# Shaping a minibinder against an oxygenase ferredoxin subunit

The target is the ferredoxin subunit of a non-heme iron oxygenase from Alphaproteobacteria, possibly just one domain of it. All complexes here are modeled, so every outcome is a prediction and not a measurement.

Target sequence: MQNNEWVNFCALDDIPEEGMHHIEMGEKWIVVYRLDDAVYATDNICPHAFALLSDGWLEDGVIECPLHGALFDVKNGAVLRGPADCAIRTYPVKIEQGRVFVDMAVQSA

Starting design, an 82-residue minibinder: PMVADRLLVQIEEVAGEVEAMRGKLSPEELFFATIFVENARTMAERVYNSETAPDRNEHRIAKLTELIERTIREIREILAAN

Structure prediction before any mutation:
Amino acid sequence: MQNNEWVNFCALDDIPEEGMHHIEMGEKWIVVYRLDDAVYATDNICPHAFALLSDGWLEDGVIECPLHGALFDVKNGAVLRGPADCAIRTYPVKIEQGRVFVDMAVQSA
Amino acid sequence: PMVADRLLVQIEEVAGEVEAMRGKLSPEELFFATIFVENARTMAERVYNSETAPDRNEHRIAKLTELIERTIREIREILAAN
Repeated sequence: MQNNEWVNFCALDDIPEEGMHHIEMGEKWIVVYRLDDAVYATDNICPHAFALLSDGWLEDGVIECPLHGALFDVKNGAVLRGPADCAIRTYPVKIEQGRVFVDMAVQSA
Repeated sequence: PMVADRLLVQIEEVAGEVEAMRGKLSPEELFFATIFVENARTMAERVYNSETAPDRNEHRIAKLTELIERTIREIREILAAN
């Protein structure tokens, strides 16, 4: 598979300020977050348990999983509070002509 | 009565429905139904904790309630497919 797989994910205006937008593309569950003039993307499934991060709470660039309350930094995927013990995967994002593109390519290891 | 108590009644009702259907569910269906029941129980505990906290958060209670009710519907959809 190609190492780049840019997908036209949504319009920038589809993402509320300080909000989220998610899409399920086959086996890939992705959420994007809008923070000021930037957009970030991560897996939408909490790495600790089968729960959706888009169902949780976003505040100041921190996403809280609704199931056990794990906290992650949406910019880099780092765990800020357990019980999760591994980072969530992030994806490259670019914004072109008012559209948000996400590179959904995944490295094999 | 506590919101969490009402939700737990609903959760245990659907858990009983899953158990009654155990022999009719595929391994994958049973796996997801079981996980969804446990997720609903866990979120109900968070509802209870929010209801009893000194700084009661009605927004969190409402959001978790909605998620639990959606989870119950998803479990029943798995069961209805059989």

The binder meets the target with two helices. Helix 2 lies against the target's loop residues F50, P66, L67 and H68 and reaches E64 on a strand. Helix 3 covers the target's D55, W57 and P66 and also reaches E64. Both chains start with a leucine at position 67, so watch whose residue is meant.

Each step makes one or more replacements in the binder's running best, and only an improvement is carried forward.

## Around the target's P66

The binder's L67, on helix 3, rests against the target's D55 and P66. Does L67->G disrupt association with the target? Yes, association is predicted to suffer, and the variant has no reliable placement on the target. Glycine removes the side chain and favors a helix poorly, and either effect could be responsible.

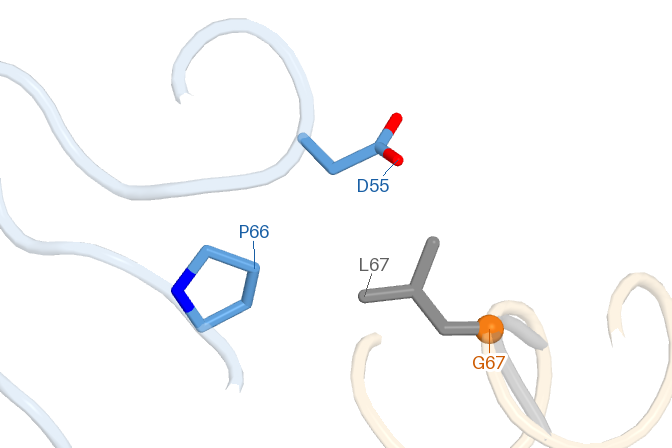
L67->G near the target's D55 and P66, with the variant laid onto the earlier design's pose, the old side chain gray, the new residue orange and the target's residues blue. These views use one predicted model apiece and draw its polar contacts as dashes; only those that persist from model to model count as bonds in the text.

M43, on helix 2, leans on the target's L67. Is M43->Y a downgrade from the running best? No, it is a predicted upgrade and is carried forward. The tyrosine touches both P66 and L67 of the target, while the binder's R46 gains packing against P66 and its T42 loses touch with H68. Aromatic rings sit well against proline, which may explain the gain.

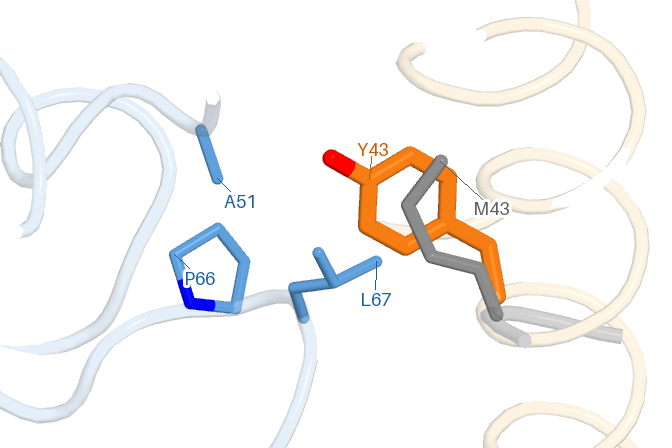
M43->Y with the target's A51, P66 and L67.

R46, on helix 2, forms a salt bridge with the target's E64, hydrogen bonds to the backbone of C65 and P66, and lies against P66. Should R46->Y be avoided? Yes, predicted binding drops sharply, and no convincing complex emerges. A rigid, uncharged ring probably cannot stand in for arginine's positive charge and multiple hydrogen-bond donors.

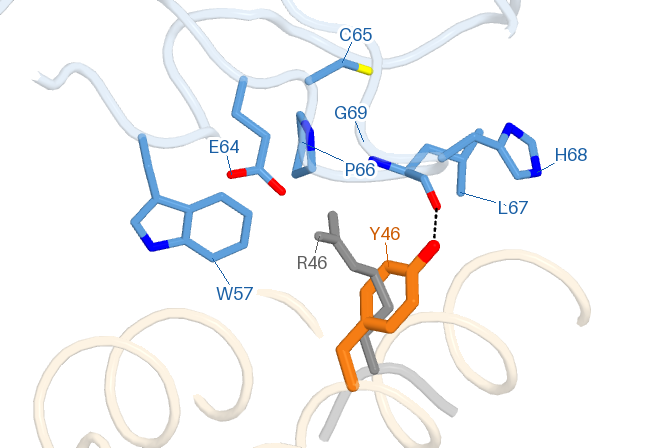
R46->Y with the target's W57 and the stretch from E64 to G69.

What happens to binding if the same arginine, with its links to the target's E64, C65 and P66, undergoes R46->E? Modeled binding gets weaker. The glutamate makes no lasting contact with the target. It cannot donate hydrogen bonds to the backbone, and E64 likely repels it.

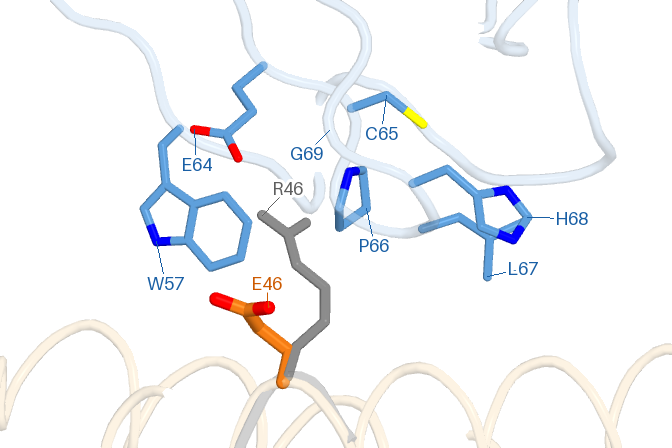
R46->E with the target's W57 and the stretch from E64 to G69.

## Along helices 2 and 3

T42, on helix 2, touches the target's L67. Is it true that T42->V would impair recognition? No, predicted recognition stays about steady, and threonine stays. Valine makes the same contact with nearly the same shape, suggesting that the threonine hydroxyl contributes little.

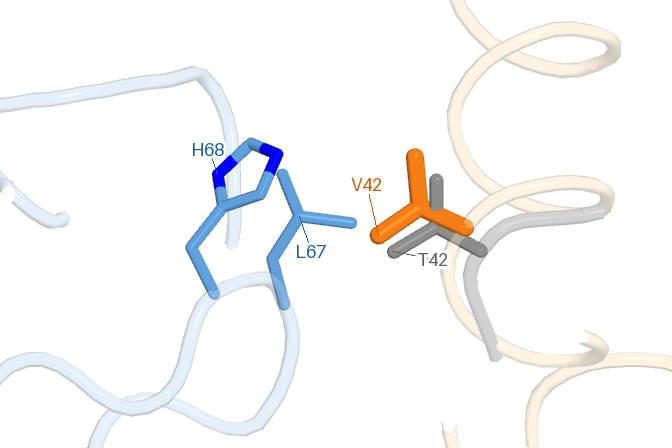
T42->V with the target's L67 and H68.

H59, on helix 3, only grazes the target's W57. Does H59->D disrupt association? No, association is predicted to improve, and D59 joins Y43 in the running best. The aspartate has no consistent contact with the target, so the contacts do not explain the gain.

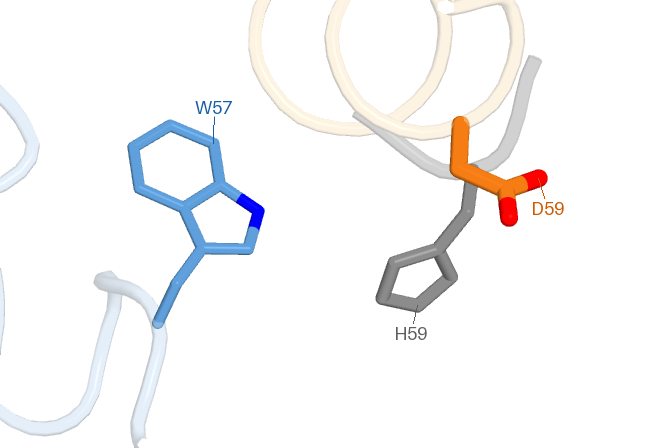
H59->D with the target's W57.

The binder's N39 hydrogen bonds to the backbone of the target's F50 and, like T42, touches its L67. On helix 3, R60 and L64 lie against the target's W57, and R60 also pairs with E64. Is N39->P + T42->I + R60->K + L64->V a downgrade? Yes, a large one is predicted, with no dependable docking arrangement. Proline within a helix is a natural suspect because it interrupts backbone hydrogen bonding, but this step cannot separate the replacements.

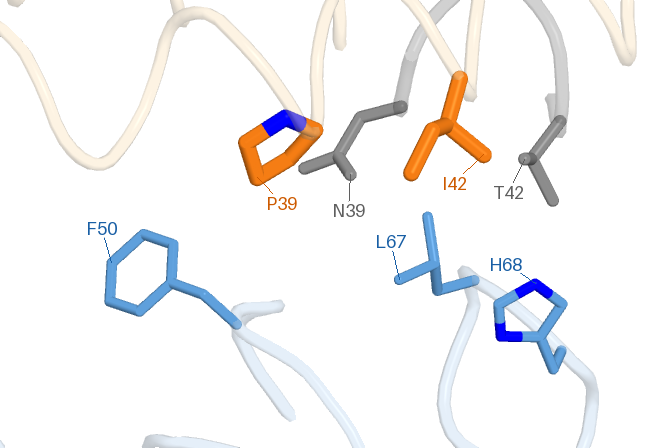
N39->P and T42->I with the target's F50, L67 and H68.

The binder's F36 rests on the target's F50, and N39 meets that residue's backbone and L67. R46 holds E64 and the nearby backbone, while R70 forms a salt bridge with the target's D55. Should F36->V + N39->S + R46->Q + R70->Q be avoided? Yes, computed binding falls steeply and the binder's placement becomes uncertain. Losing both positive charges while shortening the other side chains plausibly costs too much, though no single replacement can be blamed.

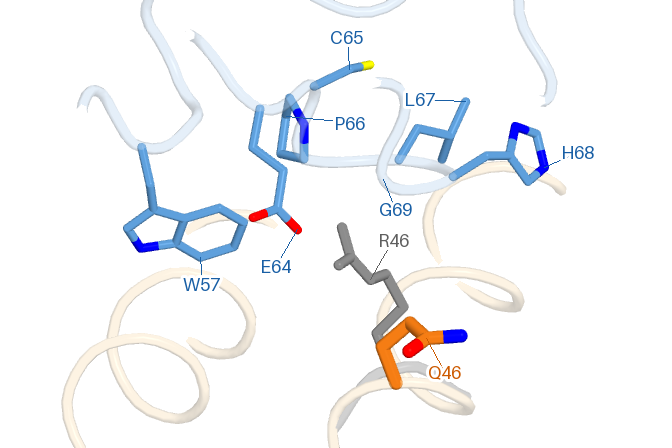
R46->Q, with the variant laid onto the earlier design's pose, beside the target's W57 and E64 to G69.

## The target's L67 and its acidic residues

The binder's T42 still sits against the target's L67. What happens to binding with T42->Y? It is predicted to weaken, even though tyrosine reaches H68 as well as L67. Since threonine and valine fare alike, this spot may suit a compact side chain better than a bulky ring.

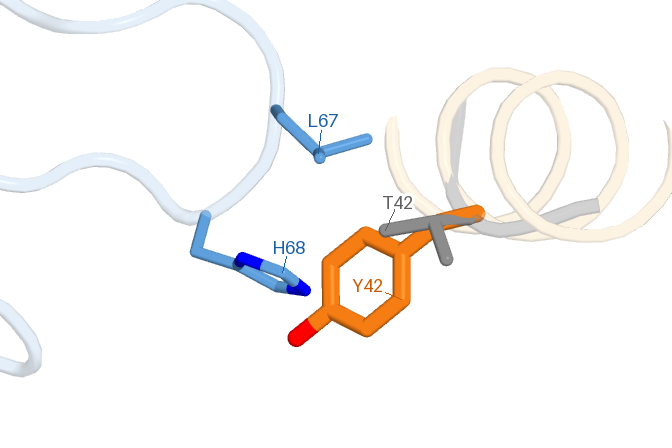
T42->Y with the target's L67 and H68.

R70, on helix 3, pairs with the target's D55. Is it true that R70->N would impair recognition? Yes, modeled recognition is impaired. Asparagine keeps no regular contact with the target, probably because it lacks both the reach and the charge to engage the aspartate.

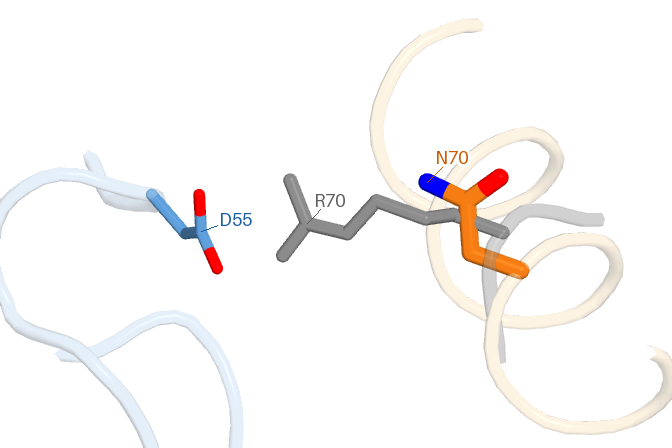
R70->N with the target's D55.

The binder's Y43 covers the target's P66 and L67. Does Y43->R disrupt association? Yes, the predicted disruption is severe. Arginine still touches L67, but neither it nor the binder's R46 packs against P66. A charged group seems a poor match for this nonpolar patch, and it may also repel R46, one helical turn away.

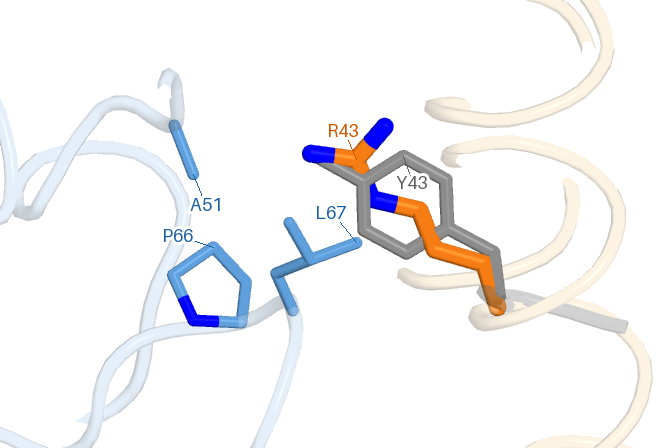
Y43->R with the target's A51, P66 and L67.

The binder's R46 links the target's E64 with the backbone of C65 and P66. Is R46->I a downgrade from the running best? Yes, it is a predicted downgrade. Isoleucine merely brushes the target's P66 and L67, and nonpolar bulk apparently cannot make up for the lost salt bridge and hydrogen bonds.

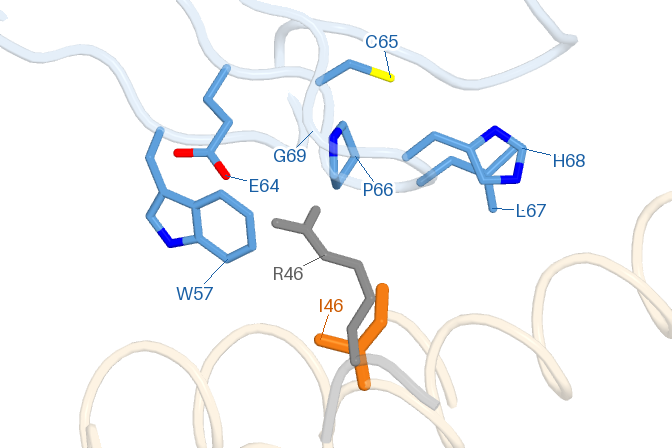
R46->I with the target's W57 and the stretch from E64 to G69.

Should R46->E be avoided now that the running best carries D59, with the arginine's contacts to the target's E64, C65 and P66 as before? Yes, predicted binding drops, this time by a wide margin. Glutamate again finds no stable partner, consistent with a site that calls for a positive hydrogen-bond donor.

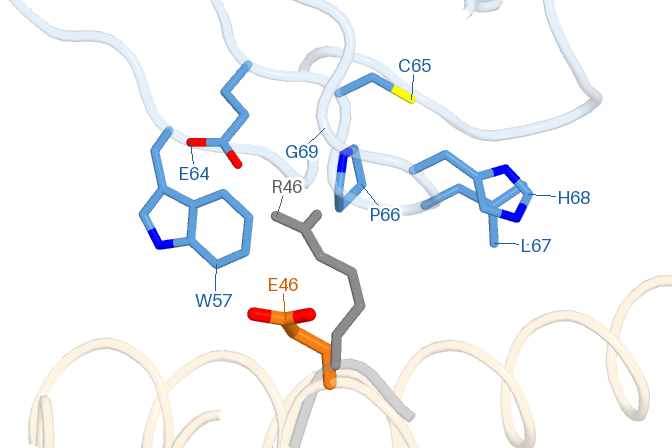
R46->E with the target's W57 and the stretch from E64 to G69.

## Between the target's W57 and F50

K63, on helix 3, lies along the target's D55 and W57. What happens to binding with K63->W? Computed binding is roughly unchanged, so lysine stays. Tryptophan hydrogen bonds to the backbone of D55 and touches G56, W57 and P66. However, the binder's F36 loses the target's F50 and its L64 loses W57, so gains and losses may cancel.

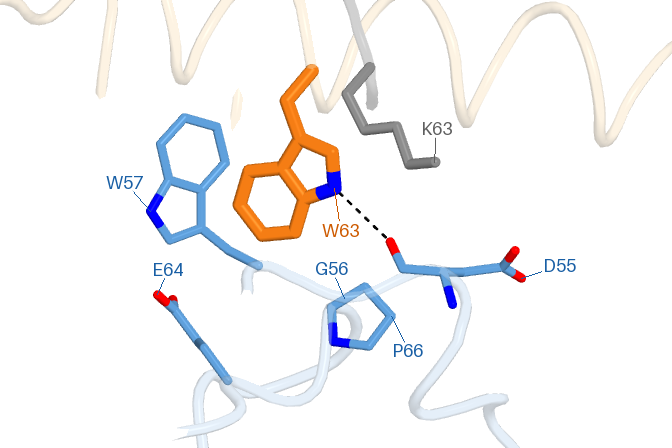
K63->W with the target's D55, G56, W57, E64 and P66.

The binder's P1, in a loop, and F31 and S50, on helix 2, have no persistent target contacts, while its L67 meets D55 and P66. Is it true that P1->G + F31->Y + S50->Y + L67->I would impair recognition? No, recognition is predicted to improve, and all of them are carried forward. G1 and Y31 still make no regular contact, Y50 skims the target's E64, and I67 keeps leucine's partners. The contacts change too little to explain the gain, and no one replacement can take the credit.

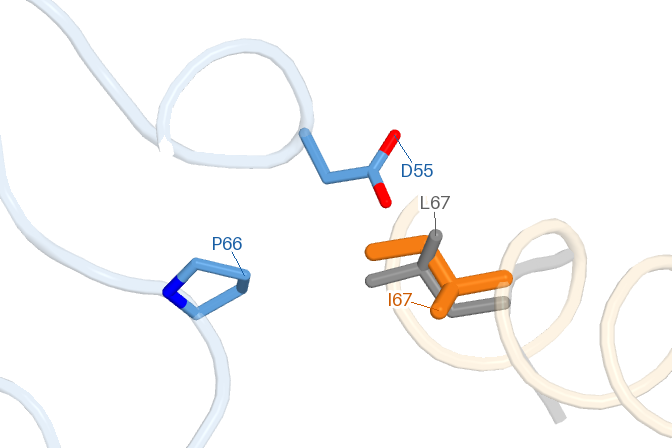
L67->I with the target's D55 and P66.

F36, on helix 2, packs against the target's F50. Does F36->L disrupt association? No, modeled association is essentially unaffected, and phenylalanine stays. Leucine does not maintain the contact, which suggests it is dispensable, perhaps because the binder's F32 also covers F50.

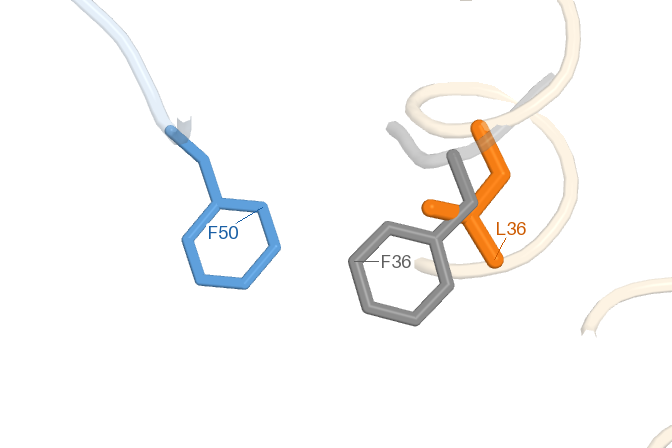
F36->L with the target's F50.

The binder's Y43 rests on the target's P66 and L67. Is Y43->Q a downgrade? Yes, it is predicted to be one. Glutamine touches L67 and hydrogen bonds to the backbone of P66, but the binder's R46 stops packing against that proline. Methionine, arginine and glutamine all lack tyrosine's packing on P66, so the new hydrogen bond probably does not repay the loss of the ring.

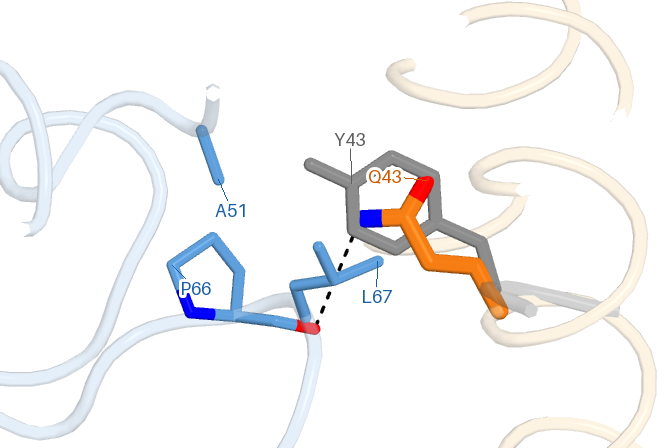
Y43->Q with the target's A51, P66 and L67.

R60, on helix 3, lies against the target's W57 and forms a salt bridge with E64. Should R60->Q be avoided? Yes, predicted binding falls a long way. Glutamine keeps the W57 contact, and the binder's K63 gains a hydrogen bond to the backbone of the target's G56, but the salt bridge is gone. The positive charge therefore seems to matter more than packing alone.

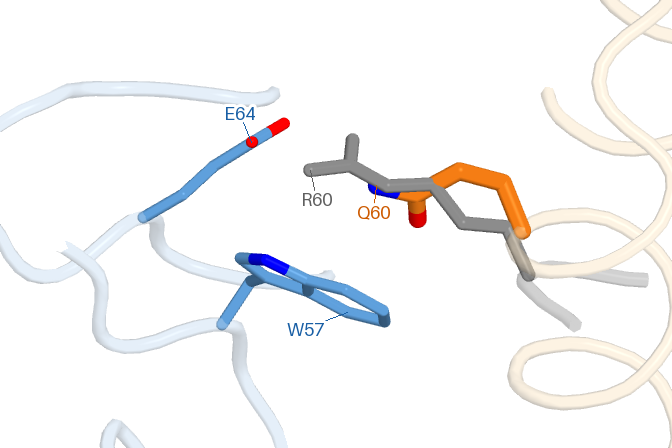
R60->Q with the target's W57 and E64.

## What this target wants from a binder

The best design overall carries P1->G + F31->Y + M43->Y + S50->Y + H59->D + L67->I. It is predicted to bind far better than the starting design, and its interface is modeled with confidence.

Final sequence: GMVADRLLVQIEEVAGEVEAMRGKLSPEELYFATIFVENARTYAERVYNYETAPDRNEDRIAKLTEIIERTIREIREILAAN

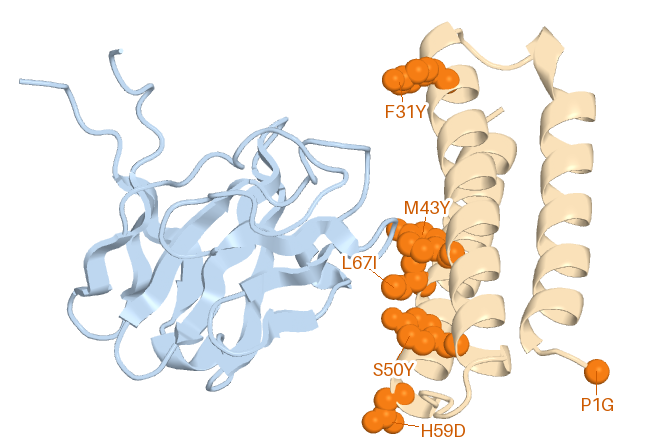
The whole final complex, with the target pale blue, the binder pale orange and the side chains that differ from the start shown as orange spheres.

The predictions favor arginines facing the target's acidic residues: binder positions 46 and 60 at E64, and position 70 at D55. R46 also hydrogen bonds to the backbone of the target's P66, and none of the aromatic, acidic or aliphatic replacements tried there matches it.

Around the target's P66 and L67, they favor tyrosine at binder position 43, a compact threonine or valine at 42, and leucine or isoleucine at 67. Aspartate at 59 is also favored, for reasons the contacts do not reveal.

There is more freedom at binder position 36, which accepts leucine, and at 63, which accepts tryptophan. The binder's F32, N39 and L64 also contact the target, but none is tested alone.

The predictions argue against removing those arginines, putting arginine or glutamine at 43, placing a bulky ring at 42, or stripping position 67 to glycine. Extra contacts do not by themselves improve predicted binding, particularly when they come at the cost of a salt bridge or the packing on the target's P66.